Q: The target is mitogen-activated protein kinase kinase kinase 20-like, from Impatiens glandulifera.

Target sequence: MAVKSAEYENSSSLLHERDILSKFKECPHIIRLYGYDFTVEGTNCFTNIFLEYASGGTLHDRIQSSKTSKYNGISEIEAKEYTLSILKGLRYIHESGYVHCDIKPENILMVDEKAKIGDFGMTIQPFNLPGMTLGTPHYMPPETLNDGEYDTSTDIWALGFSFFEMITSNRNGNAKI

Starting minibinder: MSEEEYKEIVKELQEIVEELIEEGIKEGLLTEKEAKQFRDLADLFKKIGKSVKVEPSFLDFVRLYFEKYKK

The predicted pose of the binder on its target:
Amino acid sequence: MAVKSAEYENSSSLLHERDILSKFKECPHIIRLYGYDFTVEGTNCFTNIFLEYASGGTLHDRIQSSKTSKYNGISEIEAKEYTLSILKGLRYIHESGYVHCDIKPENILMVDEKAKIGDFGMTIQPFNLPGMTLGTPHYMPPETLNDGEYDTSTDIWALGFSFFEMITSNRNGNAKI
Amino acid sequence: MSEEEYKEIVKELQEIVEELIEEGIKEGLLTEKEAKQFRDLADLFKKIGKSVKVEPSFLDFVRLYFEKYKK
Repeated sequence: MAVKSAEYENSSSLLHERDILSKFKECPHIIRLYGYDFTVEGTNCFTNIFLEYASGGTLHDRIQSSKTSKYNGISEIEAKEYTLSILKGLRYIHESGYVHCDIKPENILMVDEKAKIGDFGMTIQPFNLPGMTLGTPHYMPPETLNDGEYDTSTDIWALGFSFFEMITSNRNGNAKI
Repeated sequence: MSEEEYKEIVKELQEIVEELIEEGIKEGLLTEKEAKQFRDLADLFKKIGKSVKVEPSFLDFVRLYFEKYKK
């Protein structure tokens, strides 16, 4: 079990993630929320959420390991399997009326060699668009960067870019696109 | 990386992309519009990666995509 914590005054993103994850039932392709509470230390209040532990770290860790290690990185078969698993998670999120908005290898968690979607702090409903840019520009399609448009295709594009990172990192540590 | 090595990687990438799309559509995980996004990315990497030592900024990558693939 992993714990995310924030001081009460700075906890809006963490509380948002809690609320989003509470709406998702036990999808095996999404990181699981086990619970939440508050703690008090003197005059400070903390919000805590309890999450499924990612024993294998992140997909980002796997990609970086393939660039700098003697060990093989992500095989093509593994990259395809991870991508399909994430697509199943995205289908669940999208059919629930949400867009994740920050799909990237740093937010894909490796649990028992399975890829699961994490970090729901920026997850929104498309009809409740924020007045600010969400997510990571590197993984955004042009319509999101230029016009602030967020749709289910935003997540699909980001996943596609992450897939190409998996594939290119496996072949050559210097083959960056 | 040699130009021939890069061409081989791109060819294999395109084959894997088509396998992923076929399975994704069959399982109801991808629409045809979404599958087109994967194909457009593969085509873009083919065009950008002619010089594999060039790492364009993310904004340059987005501009190239916007100018060449978005209508």

A: All structures and binding effects here are computed predictions, not measurements.

Q: What's the likely effect of the binder mutations E12Y, G28M and V62L?

A: Likely a loss in binding. Tyrosine gives up E12's salt bridge to target R171, though it also removes a negative charge near target E76. Loop residue G28 grazed target R91, and V62 met target L145. The mutant has no reliable pose, so the cause is unclear.

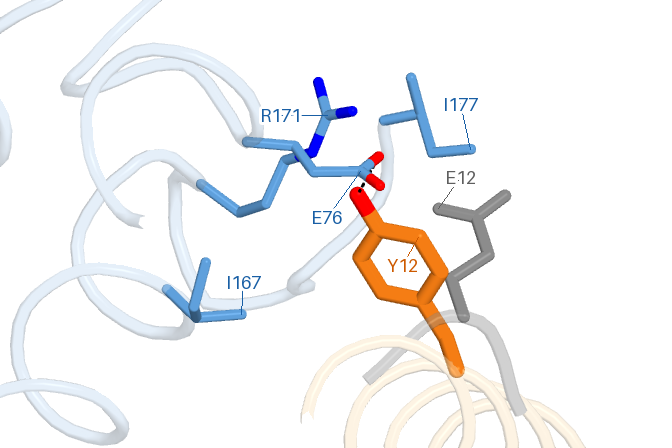
E12Y near target E76, I167 and R171, with the old side chain gray, the new one orange and target residues blue. Throughout, dashed lines are the polar contacts of just the one model drawn; a bond that most other predictions lack is treated as absent in the text.

Q: Do M1Y, F38S, V54I and Y65H together bring about stronger binding than the starting design's?

A: No, predicted binding weakens sharply, and the pose is uncertain. M1 touched target A175, and V54 had little contact. F38 in helix 2 covered target I156, L159 and G160, while Y65 in helix 3 met target P142 and W157. Small, polar serine may leave a gap, but no mutation is isolated.

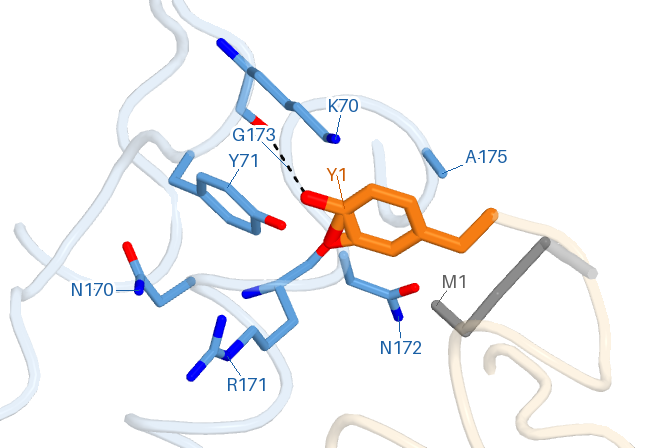
M1Y near target N170, R171 and A175.

Q: How does L30A change affinity for the target?

A: It probably lowers it greatly. L30, in the loop after helix 1, rested against target L87 and I156. The mutant cannot be placed confidently; alanine is presumably too short to reach that hydrophobic pair.

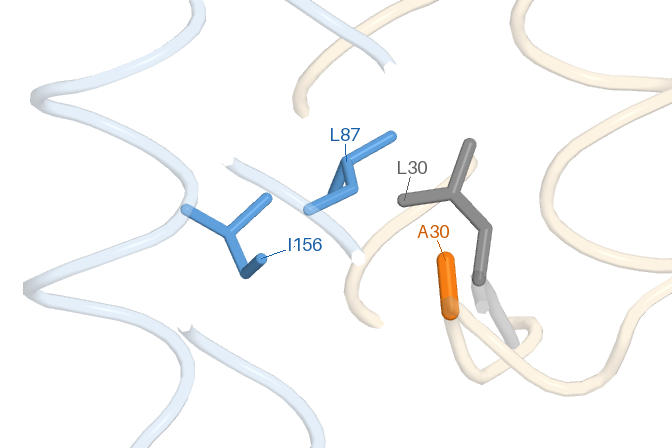
L30A beside target L87 and I156.

Q: Could F45Y boost binding?

A: Yes, it likely does, and this becomes the current lead. In helix 2, F45 lay against target F161 and F164; in a shifted pose, tyrosine meets F164 and T168. Its ring keeps the aromatic contact, and its hydroxyl may suit the more polar threonine. Binder F58 takes up target F161, and binder E27 gains a salt bridge to target K88.

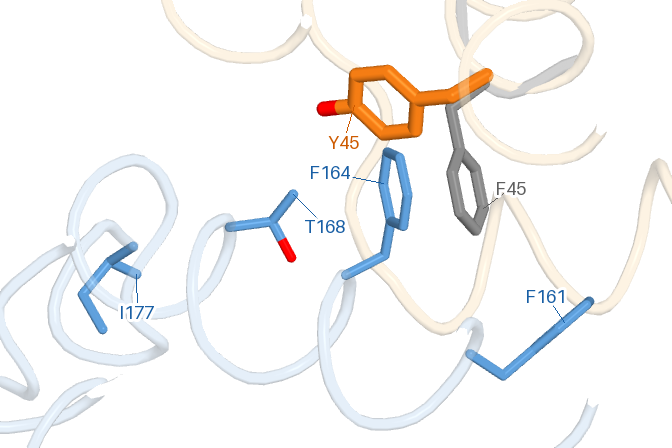
F45Y among target F161, F164, T168 and I177.

Q: Does L29F strengthen binding?

A: No, modelled binding gets much weaker, with no dependable pose. Loop residue L29 nestled against target L87 and K88, where a broad, rigid ring may not fit.

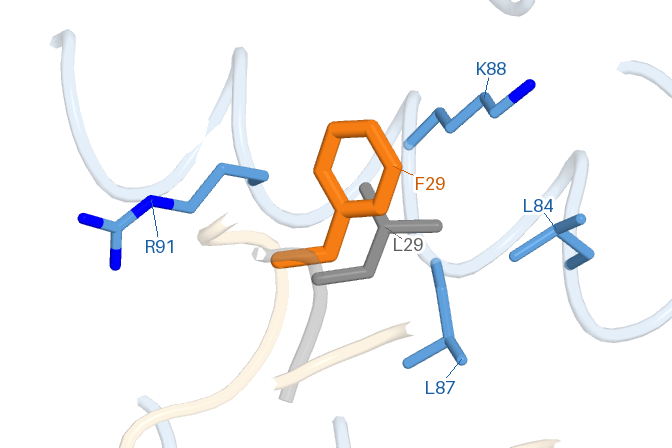
L29F beside target L84, L87, K88 and R91.

Q: What's the likely effect of Y65H alone?

A: Likely a large loss in binding. Y65 hydrogen-bonded to the backbone of target M140 and touched P142, W157 and F161. Histidine makes no lasting contact and the pose shifts, suggesting that this lead relies on tyrosine's reach and hydroxyl.

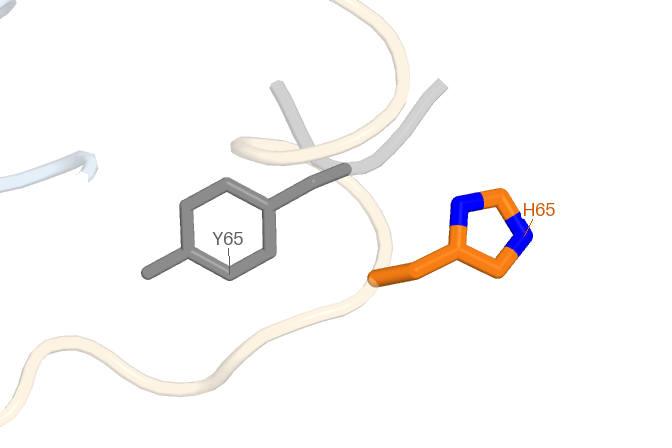
Y65H, with the old binder overlaid on the new pose and no target residue near enough to draw.

Q: Do E23F, E55Q and V62Q bring about stronger binding than the current lead's?

A: No, predicted binding weakens. In helix 1, F23 still touches target L84 but cannot keep glutamate's salt bridge to target K80. Q55 stays against target R171, and Q62 against target H138 and F161. Binder E27's salt bridge also disappears, so lost charge pairing may contribute.

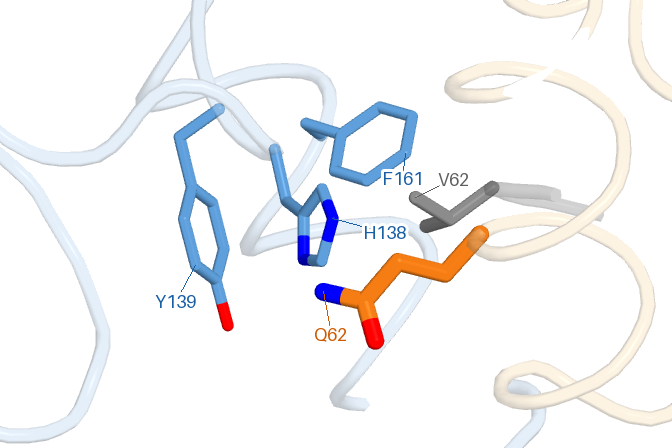
V62Q near target H138, Y139 and F161.

Q: How does Y65W change affinity?

A: It probably lowers it. Tryptophan keeps neither tyrosine's hydrogen bond to target M140 nor its packing, and binder Y69 loses a backbone hydrogen bond to target N146. A larger ring appears to be no substitute.

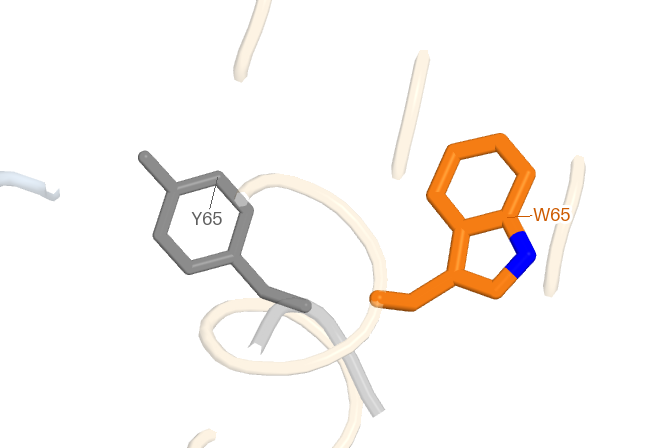
Y65W, with the old binder overlaid on the new pose and no target residue close enough to show.

Q: Could K71H boost binding?

A: No, binding likely stays level, so K71 remains. Both versions of the binder's last residue make a backbone hydrogen bond with target N146, which may be why the side chain matters little.

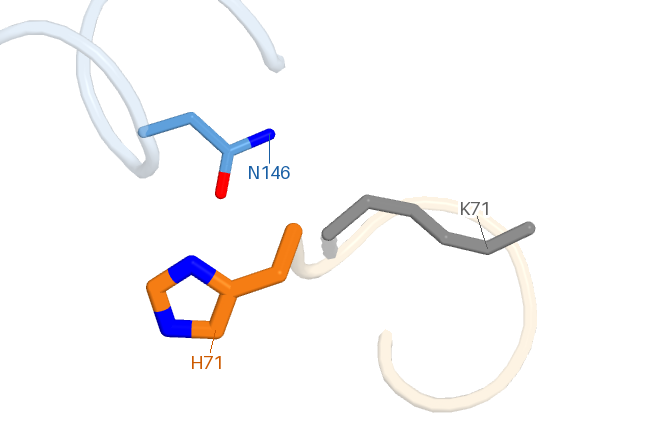
K71H beside target N146.

Q: Do L20V, A42T and Y45H strengthen binding?

A: No, computed binding gets far weaker. L20 in helix 1 fitted among target K80, T83, L84 and F163, while A42 and Y45 both met target F164. Shortening one contact and making others more polar could undermine this hydrophobic face, but no reliable pose confirms it.

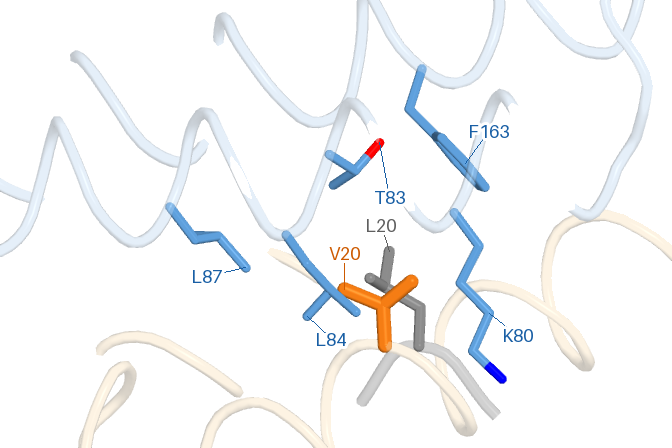
L20V among target K80, T83, L84, L87 and F163.

Q: What's the likely effect of A42Y, V52P and Y65F?

A: Likely a large loss in binding. Position 42 still meets target F164, and loop position 52 has no stable contact either way. F65 lacks the hydroxyl that bonded to target M140 and loses tyrosine's packing too, a plausible but unisolated cause.

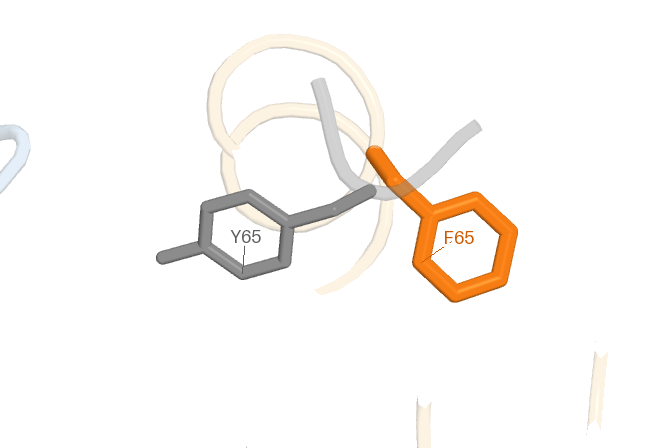
Y65F, with the old binder overlaid on the new pose and no target residue within drawing range.

Q: Do I16D, F38W and L59E bring about stronger binding than the current lead's?

A: Yes, stronger binding is predicted, and all three carry forward. W38 keeps phenylalanine's contacts, extends to target T83 and L87, and hydrogen-bonds to the backbone of target I156, as its ring NH allows. D16 in helix 1 trades packing on target F163 for a salt bridge to K80, despite the nearby negative E76. Position 59, previously without a steady partner, pairs with target K67. Any of these could contribute.

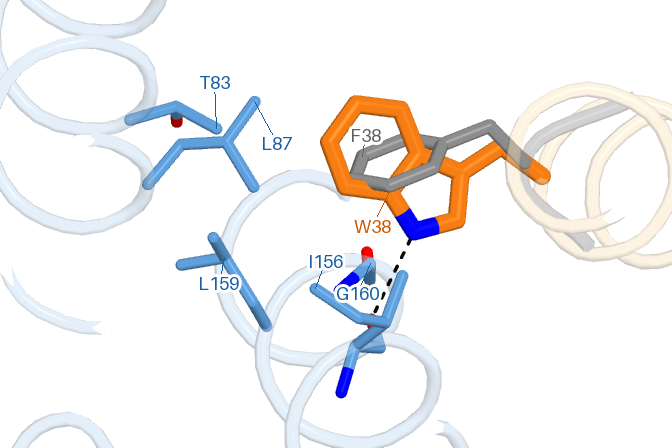
F38W among target T83, L87, I156, L159 and G160.

Q: How do V17F, L20I, Q37A and Y65H change affinity?

A: They probably raise it, making this the current lead. The pose shifts, and position 17 moves from target F164 to G160 and F163, where glycine may leave room for a ring. I20 keeps target T83 and F163 but leaves K80 and L84; A37 still meets target W157. H65 again loses tyrosine's contacts. Binder I9, L13 and D16 gain contacts with target F164 or F163, so closer helix 1 packing may offset that loss.

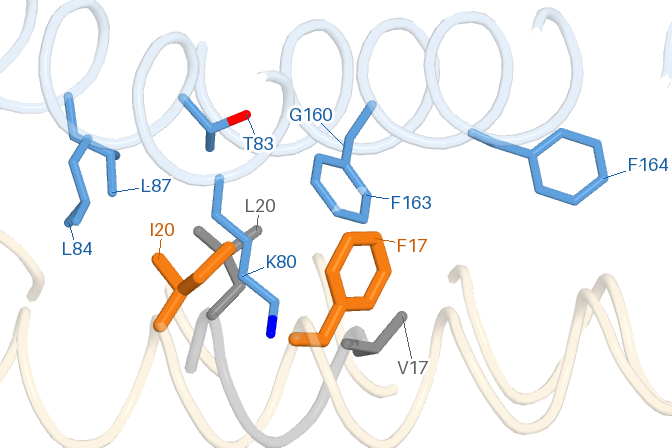
L20I and V17F near target T83, L84, G160, F163 and F164.

Q: Could F17V, A37Q and Y69F boost binding?

A: No, they likely reduce it greatly. Q37 and F69 keep their respective contacts with target W157 and P142. V17 returns from target G160 and F163 to F164, and the shifted pose loses the new contacts of binder I9 and L13, along with binder K33's salt bridge to target D151. This hints that F17 supports the lead's pose, without isolating it.

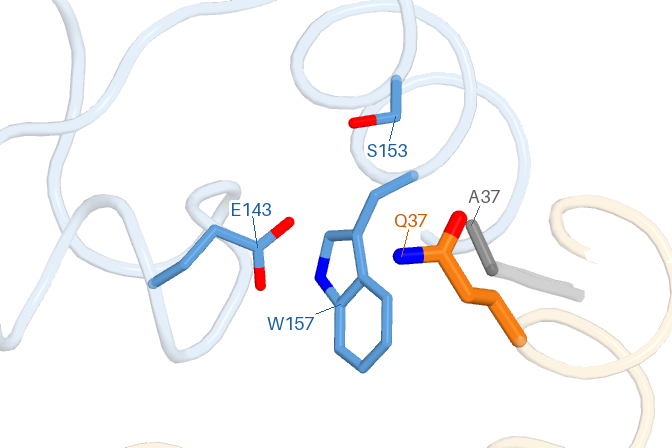
A37Q near target E143, S153 and W157.

Q: Do I9W, Y45I, F58Y and E59M strengthen binding?

A: No, predicted binding gets weaker, and the pose moves. I9 sat against target F164, T168 and R171, whereas tryptophan only brushes F164 and R171. I45 keeps target F164 but loses F161, Y58 leaves target H138 and F161 for F164, and M59 loses target P137. Poorer coverage of the aromatic patch may be responsible.

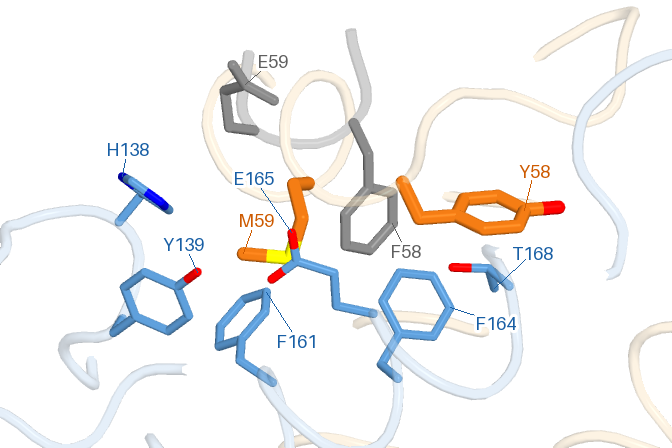
F58Y and E59M near target H138, F161 and F164, with the old binder overlaid on the new pose.

Q: What's the likely effect of I20V, E34S, W38D and F66Q?

A: Likely a large loss in binding, with no trustworthy pose. I20 met target T83 and F163, E34 hydrogen-bonded to target T152, and F66 touched target N146. Aspartate puts a charge into W38's largely hydrophobic site, probably at a cost, though the mutations cannot be separated.

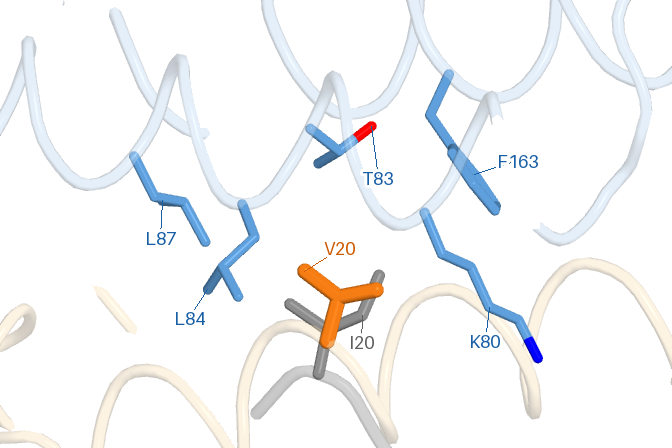
I20V among target K80, T83, L84, L87 and F163.

Q: Which design is best overall?

A: The one carrying I16D, V17F, L20I, Q37A, F38W, F45Y, L59E and Y65H. It is predicted to bind far better than the start, with a confidently modelled interface.

Final sequence: MSEEEYKEIVKELQEDFEEIIEEGIKEGLLTEKEAKAWRDLADLYKKIGKSVKVEPSFEDFVRLHFEKYKK

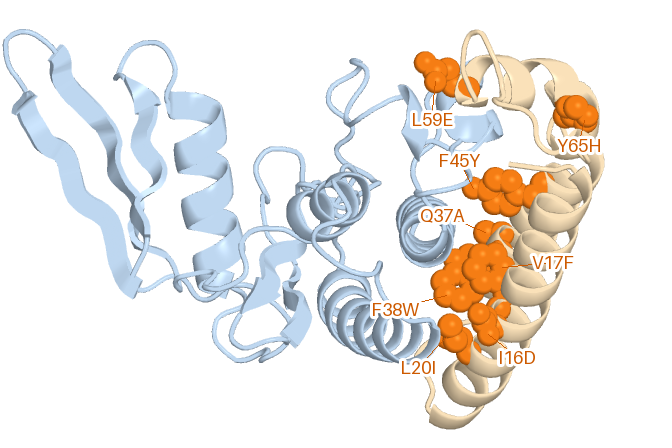
The final complex, with the target pale blue, the binder pale orange and side chains that differ from the start as orange spheres.

Q: What does this target want from a binder?

A: The predictions favor hydrophobic coverage of target I156 through F164, with polar partners around the edge. Single mutations support binder Y45 near target F161 and F164, and leucines at 29 and 30 by the target's L87 to R91 stretch. Grouped mutations suggest large aromatics at 17 and 38, alongside isoleucine or leucine at 20. In the final model, binder D16 and E19 pair with target K80, E12 with target R171, and K33 with target D151.

The predictions disfavor alanine at 30 and phenylalanine at 29 and, less certainly, valine at 20 or small polar residues at 38. Position 65 depends on context: keep tyrosine while it reaches target M140, since its replacement accompanied a predicted gain only when helix 1 also repacked.